Engineer: The site on this HicB family antitoxin, from a Bacillota type II toxin-antitoxin system, mixes exposed hydrophobic side chains with acidic ones. How does a nanobody cover the former while accommodating the latter?

The target sequence is MDKYLFFAKFTVAEEGGYCISFPELEGCFSECDTIEEGMKNAKEVLELFLWGLEEDEEDIPNSMKPEDIELEKGEFLIPISVYMPIVREEMNNKTVNKNLTLPYWLNKEAMKHKINFSQILQEGLKEVLGITEKKRV

The starting nanobody is QVQLQESGGGLVQAGGSLRLSCAASGTIDNVVMDGWYRQAPGKERELVAGIFDNGHKYYADSVKSRFTISRDNAKNTVYLQMNSLKPEDTAVYYCAAAASGVPPSTYWGQGTQVTVSS

Modelled complex:
Amino acid sequence: MDKYLFFAKFTVAEEGGYCISFPELEGCFSECDTIEEGMKNAKEVLELFLWGLEEDEEDIPNSMKPEDIELEKGEFLIPISVYMPIVREEMNNKTVNKNLTLPYWLNKEAMKHKINFSQILQEGLKEVLGITEKKRV
Amino acid sequence: QVQLQESGGGLVQAGGSLRLSCAASGTIDNVVMDGWYRQAPGKERELVAGIFDNGHKYYADSVKSRFTISRDNAKNTVYLQMNSLKPEDTAVYYCAAAASGVPPSTYWGQGTQVTVSS
């Protein structure tokens, strides 16, 4: 499914600003000092949460209708829409850090020859996985 | 591996007080919210109190003014002071830490029983 709408629940904090939660999404929280910041933060955390569910092959809950969400004094809802193809594209293009260990002699030799460890690792992984790039940039 | 451990649960008379503690065995990076959840038999787990990284505090309406959440960052410990306890507060209480990340994740404690007798 490519498009989602969830209602972010904003709760006025006693110390000022807002706490942000999603009723259907346990563990999906954010916070803000202003509503404008909160809308941005809510969208960001929702996108990452849904991406995580997809990556773990977990079901994404149906969003509640806004009239079914119980609100206490000082709470309100803001609808947050997500378009997952853009999120998936962004995550697929991110680089990640990997902590690796090498035999001392091999590391020493590679450093003497100024080997680009990241490039070698990527080339090696693509070879093992049978991935062929059409053109290098 | 960071572990969360609750303590302070037990049996108490209605109108009494308990203080729950949640100690982390190490530092959890990028915690957005430290929370206390509860689950009564046959019911869904619910968030009853949370303290956010910026200091904002959340309380469920059913515990507002009776429960107080606090955090001691030096001890990696989160507290829940529960006053004016009612039989309806009887549940297993879990602490949890919601961490930001790619993707966001939640660390859970084992749970501690709170029983409020009339």
């Amino acid at each position: 499914m490519d498009k989602y709408l969830f209602f972010a629940k904003f709760t006025v904090a006693e110390e000022g600003g807002y706490c942000i939660s999603f009723p259907e999404l346990e563990g999906c929280f954010s916070e803000c000092d202003t509503i404008e910041e909160g809308m941005k933060n809510a969208k960001e955390v929702l996108e990452l949460f849904l991406w995580g569910l997809e990556e773990d092959e977990e079901d994404i809950p149906n969003s509640m209708k806004p009239e079914d969400i119980e609100l206490e004094k000082g709470e309100f809802l803001i609808p947050i829409s997500v378009y997952m193809p853009i999120v998936r594209e962004e995550m697929n293009n991110k680089t990640v850090n990997k902590n690796l260990t090498l035999p001392y002699w091999l590391n020493k030799e590679a450093m003497k020859h100024k080997i680009n460890f990241s490039q070698i690792l990527q080339e090696g992984l693509k070879e093992v996985l049978g991935i062929t790039e059409k053109k290098r940039v | 591996q960071v572990q969360l451990q609750e303590s302070g649960g037990g049996l108490v008379q209605a109108g009494g007080s308990l203080r729950l503690s949640c100690a982390a065995s190490g530092t959890i990076d990028n915690v957005v919210m430290d929370g206390w959840y509860r689950q009564a038999p046959g019911k869904e787990r619910e968030l009853v109190a949370g303290i956010f990284d910026n200091g904002h505090k959340y309380y469920a309406d059913s515990v507002k003014s009776r429960f107080t959440i606090s955090r001691d960052n030096a001890k990696n410990t989160v507290y829940l002071q529960m006053n004016s306890l009612k039989p309806e507060d009887t549940a297993v209480y879990y602490c949890a830490a919601a961490a930001s990340g790619v993707p966001p994740s939640t660390y859970w404690g084992q749970g501690t029983q709170v029983t409020v007798s009339s």

Analyst: All structures and binding outcomes here are computed, not measured. Numbering is sequential along each chain, with no antibody scheme. Initially, the binder's CDR1 and CDR2 lie against target strands around C19, F29 and E31, while CDR3 reaches a helix bearing L48, F49 and W51. Framework R45 pairs with target E26. Each design is compared with the reference, the best so far.

Engineer: Is F52R, N54A and Y59V a gain, a loss or neutral for binding?

Analyst: A large predicted loss. In the reference, binder F52 rests on target C19 and F29, N54 makes a backbone hydrogen bond to target E31, and Y59 has no steady partner. The variant has no reliable placement, so blaming a charge on that hydrophobic patch is only an inference.

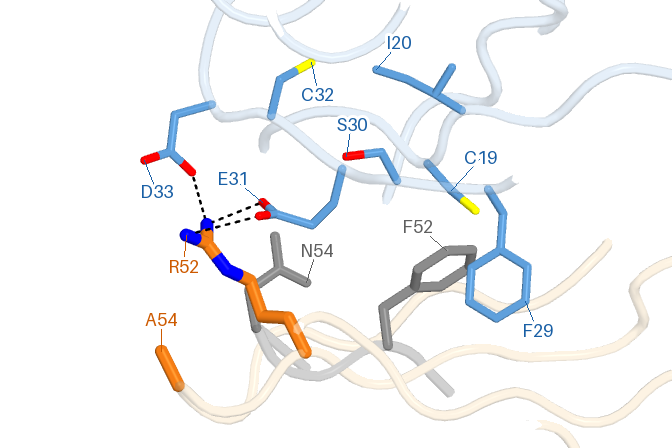
F52R and N54A near target C19, F29 and E31, with old side chains gray, new ones orange and target residues blue. Only one of the repeated predictions is pictured each time, with dashes for its possible hydrogen bonds; only those that persist from model to model count as bonds in the text.

Engineer: Do F52E, G55N and V102A compromise recognition?

Analyst: Yes, severely, in the prediction. No dependable pose emerges. Position 52 again trades its ring for a charge, alanine shortens the side chain that met target L48, and G55 only grazed target E15. Their effects cannot be separated.

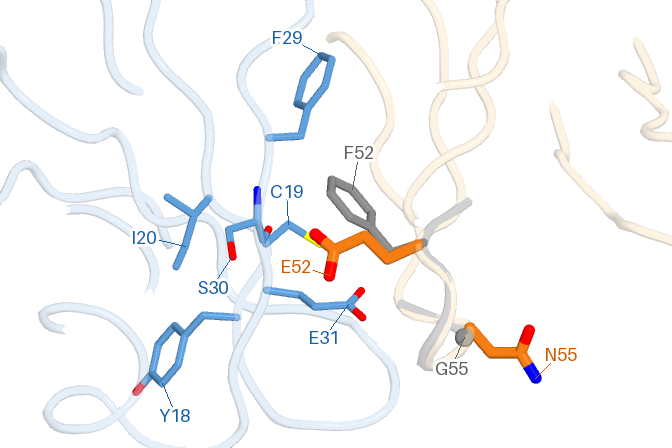
F52E and G55N, overlaid on the earlier pose, near target C19, F29 and E31.

Engineer: Would M33K, D53I and H56R tighten or loosen the grip?

Analyst: Loosen it greatly, as modelled. M33 lay against target F29, D53 near the like charge of target E31, and H56 against target A13 and C19. Lysine may suit the aromatic surface poorly, but without a trustworthy pose no culprit is established.

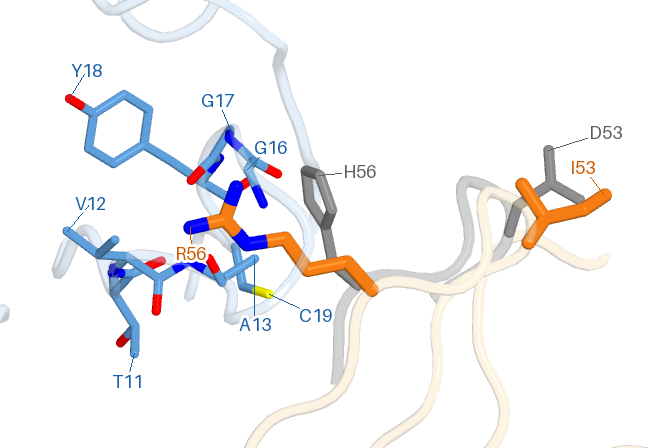
H56R and D53I, overlaid on the earlier pose, near target A13, G16 and C19.

Engineer: Does the Y58S, Y59F and P104I variant retain, exceed or fall short of the reference's binding?

Analyst: It is predicted to fall far short, with its placement uncertain. Neither tyrosine steadily touched the target, while P104 sat against target L48 and F49. Isoleucine is hydrophobic too, so the contacts leave this unexplained.

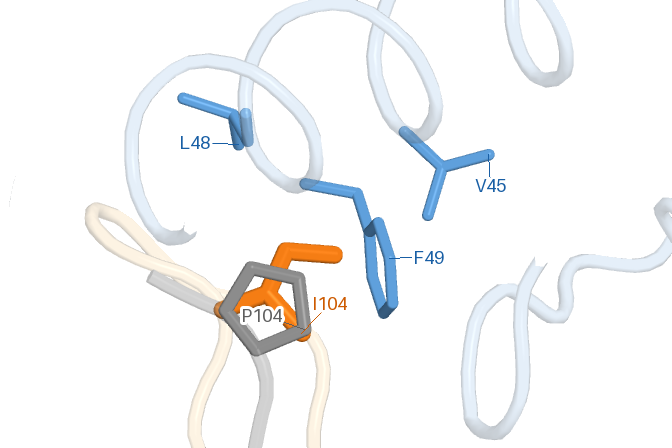
P104I beside target V45, L48 and F49.

Engineer: Would N54S with V102I be a step backward?

Analyst: No, a predicted step forward. S54 keeps the backbone hydrogen bond to target E31 and adds another to that residue; a small hydroxyl plausibly suits the carboxylate. Position 102 moves from target L48 to W51 and K94, and binder H56 also bonds to E31. Both substitutions enter the reference, sharing the credit.

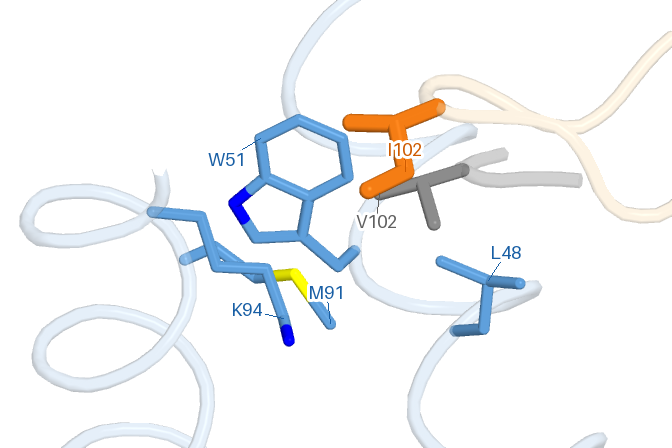
V102I among target L48, W51, M91 and K94.

Engineer: Gain, loss or neutral for S54N, H56I and G101W?

Analyst: A large computed loss, with no credible pose. Position 54 reverts, and isoleucine cannot replace H56's hydrogen bonds to target E31, D33 and the G16 backbone. Tryptophan also adds bulk where G101 just brushed target L48. Any of these could contribute.

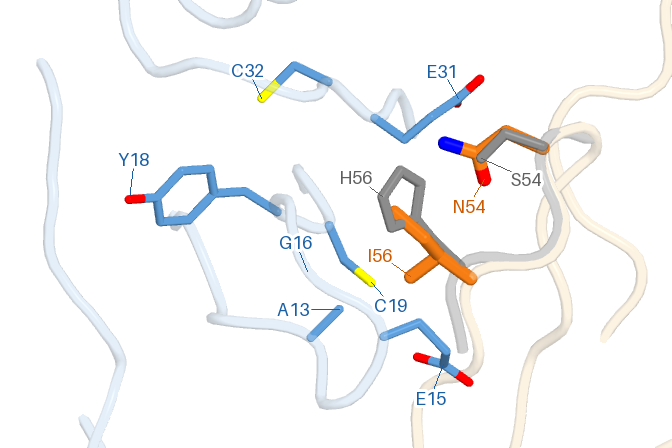
H56I and S54N near target E15, G16 and E31.

Engineer: Do H56R, S100R and P103Y compromise recognition?

Analyst: No, predicted recognition improves greatly. Where histidine made hydrogen bonds, R56 forms salt bridges with target E31 and D33, and it bonds to the backbones of G16 and C32. Its long, positive side chain seems well matched to this acidic corner. S100 hardly reached target L48, whereas R100 lies along V45 and L48. Y103 keeps proline's contact with target W51, adds G52 and hydrogen bonds to D56. All three are carried forward. H56R also appeared in an earlier losing design, so the accompanying substitutions matter.

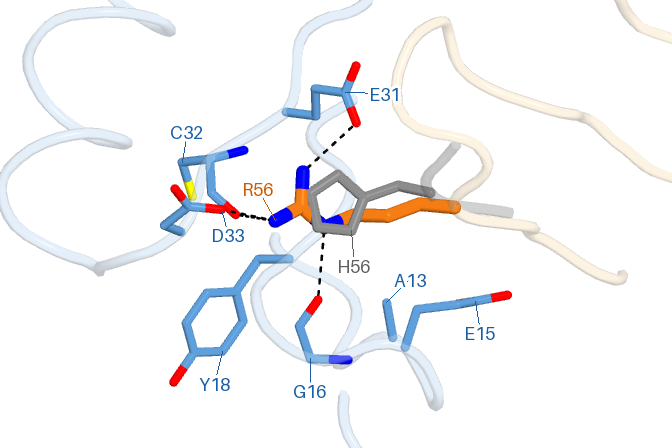
H56R near target G16, E31, C32 and D33.

Engineer: Would M33F, R100V and P104W tighten or loosen the grip?

Analyst: Loosen it, by prediction. F33 still meets target F29, but V100 gives up V45 and scarcely reaches L48. W104 spreads beyond proline's footprint to target G27, C28, F29 and V45. Meanwhile binder V32 leaves F29, and S54 loses its backbone bond to E31. The large ring may shift the binder at the expense of its strand contacts.

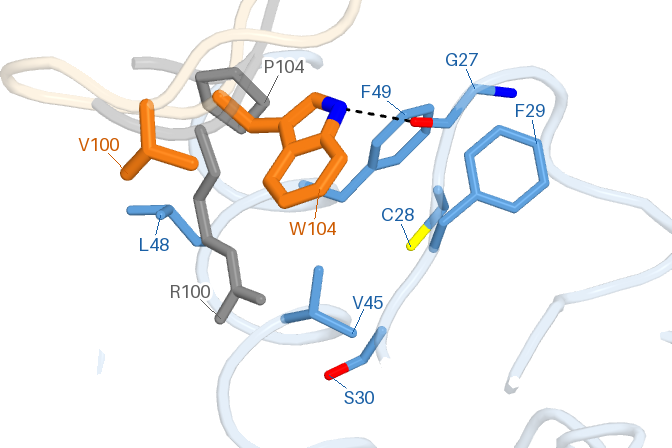
P104W and R100V near target G27, F29, V45, L48 and F49.

Engineer: Does F52M with Y59F and A98R retain, exceed or fall short of the reference?

Analyst: It falls far short in the model, finding no convincing placement. F52 covered target C19, F29, S30 and E31, A98 touched F29, and Y59 only skimmed E72. Losing the flat ring or crowding F29 with arginine could each be responsible.

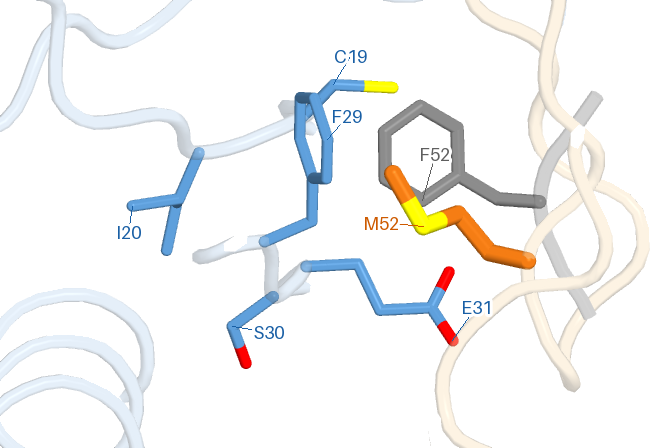
F52M beside target C19, F29, S30 and E31.

Engineer: Would V32Y, R56S and P104Y be a step backward?

Analyst: Yes, predicted binding worsens sharply. S56 manages a hydrogen bond to target E31 but surrenders arginine's salt bridges and backbone bonds. Y32 moves from target F29 to S30 and E31. Y104 reaches target G27 and C28, as tryptophan did, and again S54's backbone bond disappears. Binder K57 also loses its salt bridge to target E15. The new aromatic contacts apparently cannot repay the polar losses.

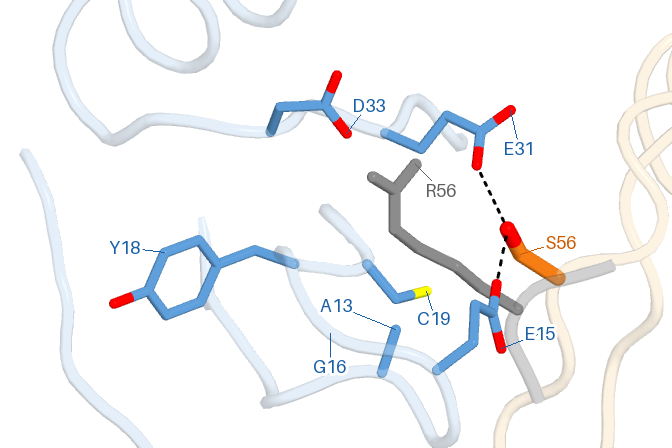
R56S near target G16, E31 and D33.

Engineer: How would you label F52I, Y58E and Y59W: gain, loss or neutral?

Analyst: A large predicted loss, and the pose is unresolved. Isoleucine removes the ring that covered target F29. Y58 lightly touched target T11 and E75, so glutamate there might meet repulsion. Y59 was peripheral. These explanations remain tentative.

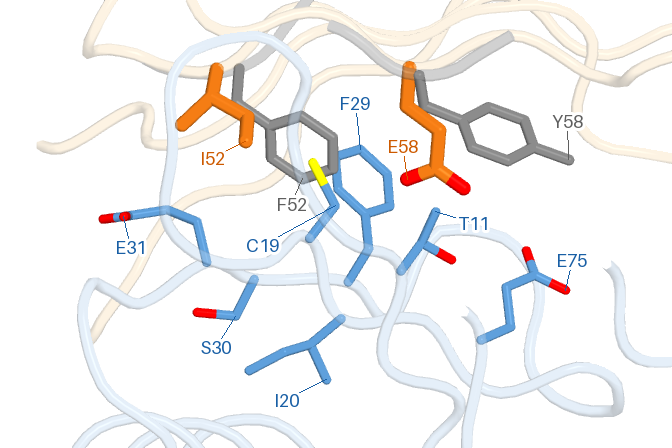
F52I and Y58E near target T11, C19, F29 and E75.

Engineer: Do R100L, I102W and P104L compromise recognition?

Analyst: No, predicted recognition is about the same. L100 keeps target L48 but drops V45. W102 settles against target W51, M91, K94 and V96, where isoleucine made only glancing contacts. L104 keeps target F49 and exchanges L48 for C28 and V45. Gains and losses may cancel, and the reference stays.

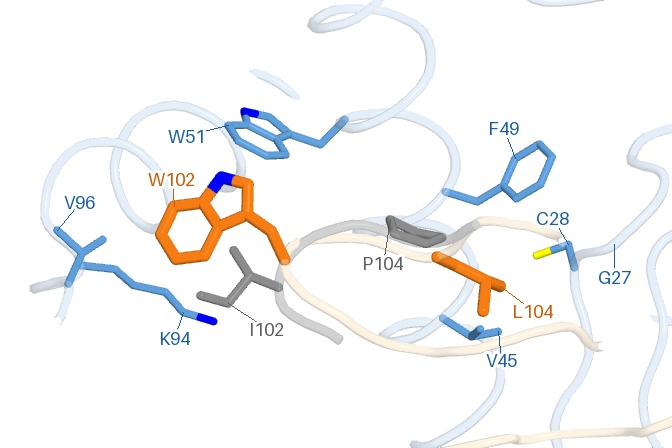
P104L and I102W near target V45, F49, W51 and V96.

Engineer: Would F52I, A98S and I102L tighten or loosen the grip?

Analyst: Loosen it considerably, as computed. I52 keeps target C19 and E31 but loses F29 and S30. S98 still touches F29, and L102 rests on target M91. Binder S54 loses its backbone bond, and R56 leaves C19. This suggests that the ring at 52 helps seat CDR2, though no design changes it alone.

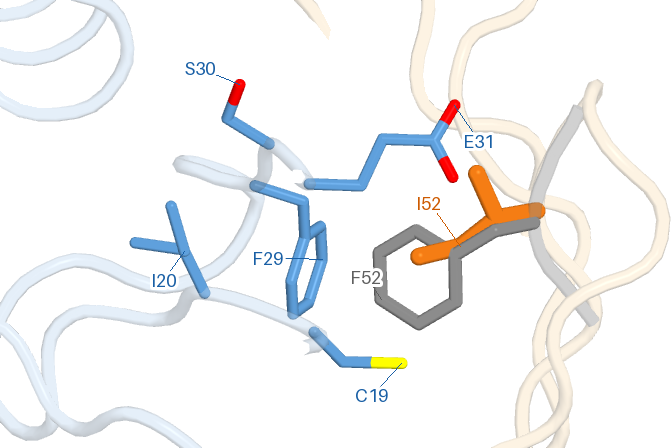
F52I beside target C19, F29, S30 and E31.

Engineer: Does Y58M with A98H and P104L retain, exceed or fall short of the reference?

Analyst: It is predicted to exceed it. M58 reaches target C19, where tyrosine merely skirted T11 and E75. H98 extends alanine's contact with target F29 to G27, and L104 adds target V45 to L48 and F49. Binder R100 gains a salt bridge to target E44, and I102 meets V96. Moderately sized side chains seem to fill gaps without unseating CDR2. This becomes the reference, though P104L was also in the neutral design and cannot claim the gain alone.

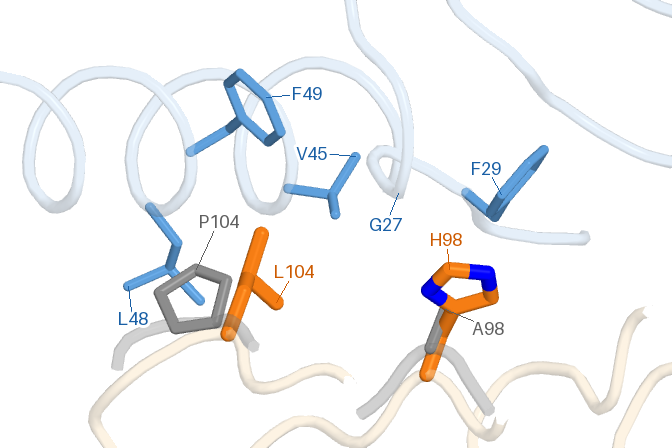
P104L and A98H near target G27, F29, V45, L48 and F49.

Engineer: Would K57Y, M58F and Y103F be a step backward?

Analyst: Yes, modelled binding worsens. Y57 touches target E14 and E15 and hydrogen bonds to E14, but lysine's salt bridge to E15 is gone. F58 keeps target C19, while F103 keeps W51 and adds E55. With the packing preserved, the lost charge pair is a plausible cause.

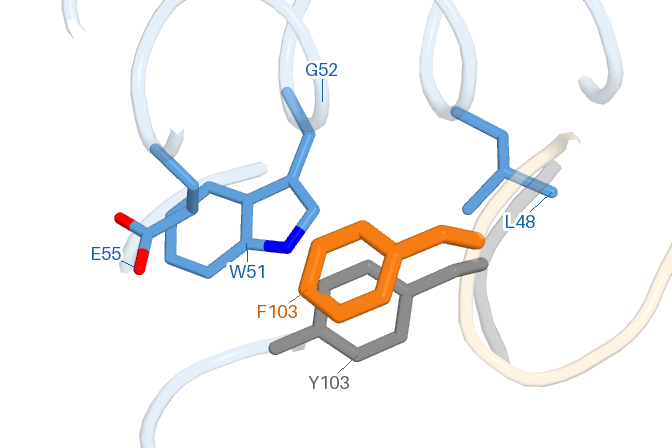
Y103F near target L48, W51, G52 and E55.

Engineer: Gain, loss or neutral for V32K, G55Y and K57N?

Analyst: A predicted loss. K32 lacks valine's contact with target F29, Y55 grazes target E15 much as glycine did, and N57 cannot keep the salt bridge to E15. S54's backbone bond and R100's bridge to target E44 also vanish. Both replacements of K57 accompany a decline, consistent with a preference for positive charge there.

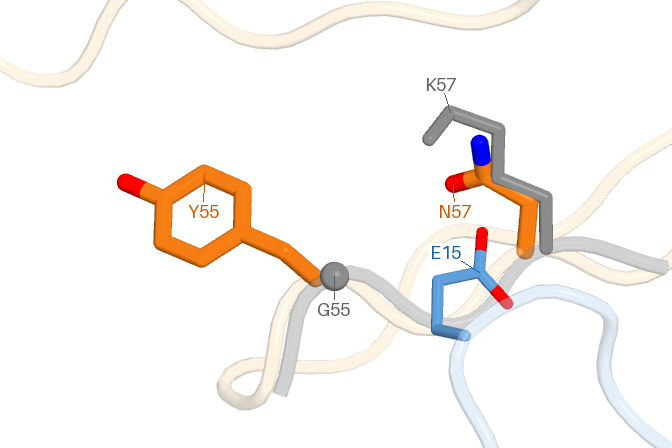
K57N and G55Y beside target E15.

Engineer: Which design comes out best overall?

Analyst: The one combining N54S, H56R, Y58M, A98H, S100R, V102I, P103Y and P104L. Its predicted binding is far better than the start's, with a confidently modelled interface.

Its sequence is QVQLQESGGGLVQAGGSLRLSCAASGTIDNVVMDGWYRQAPGKERELVAGIFDSGRKMYADSVKSRFTISRDNAKNTVYLQMNSLKPEDTAVYYCAAHARGIYLSTYWGQGTQVTVSS

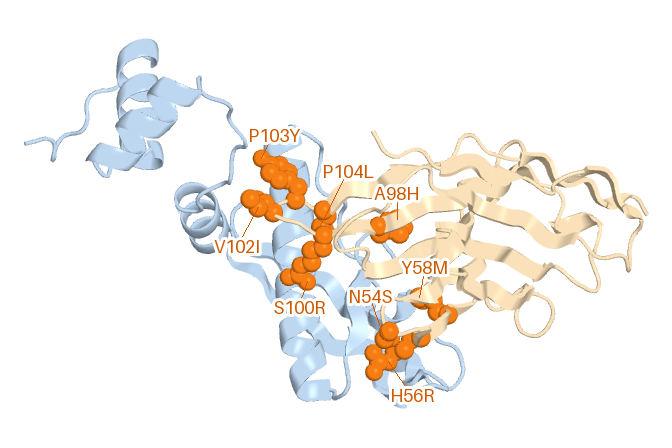
The final complex, with the target pale blue, the binder pale orange and side chains that differ from the start as orange spheres.

Engineer: What does this target want from a binder?

Analyst: The predictions favor hydrophobic cover with positive charges around it, although grouped substitutions leave individual contributions uncertain. Over target C19 and F29, they favor the binder's aromatic F52, supported by V32, M33, M58 and H98. For the acidic edge, they favor a small hydrogen-bonding S54 at target E31, R56 reaching E31 and D33, and K57 at E15. Along the helix, R100 pairs with target E44, Y103 covers W51, and a medium-sized L104 meets V45, L48 and F49. Position 102 appears to tolerate hydrophobic side chains of different sizes, and framework R45 keeps its pairing with target E26.

They disfavor replacing F52, removing the charge at 56 or 57, and putting lysine at 32 or 33. Large aromatics at 104 also fare poorly: extra contact there seems worth little when the binder loses its backbone hydrogen bond to target E31.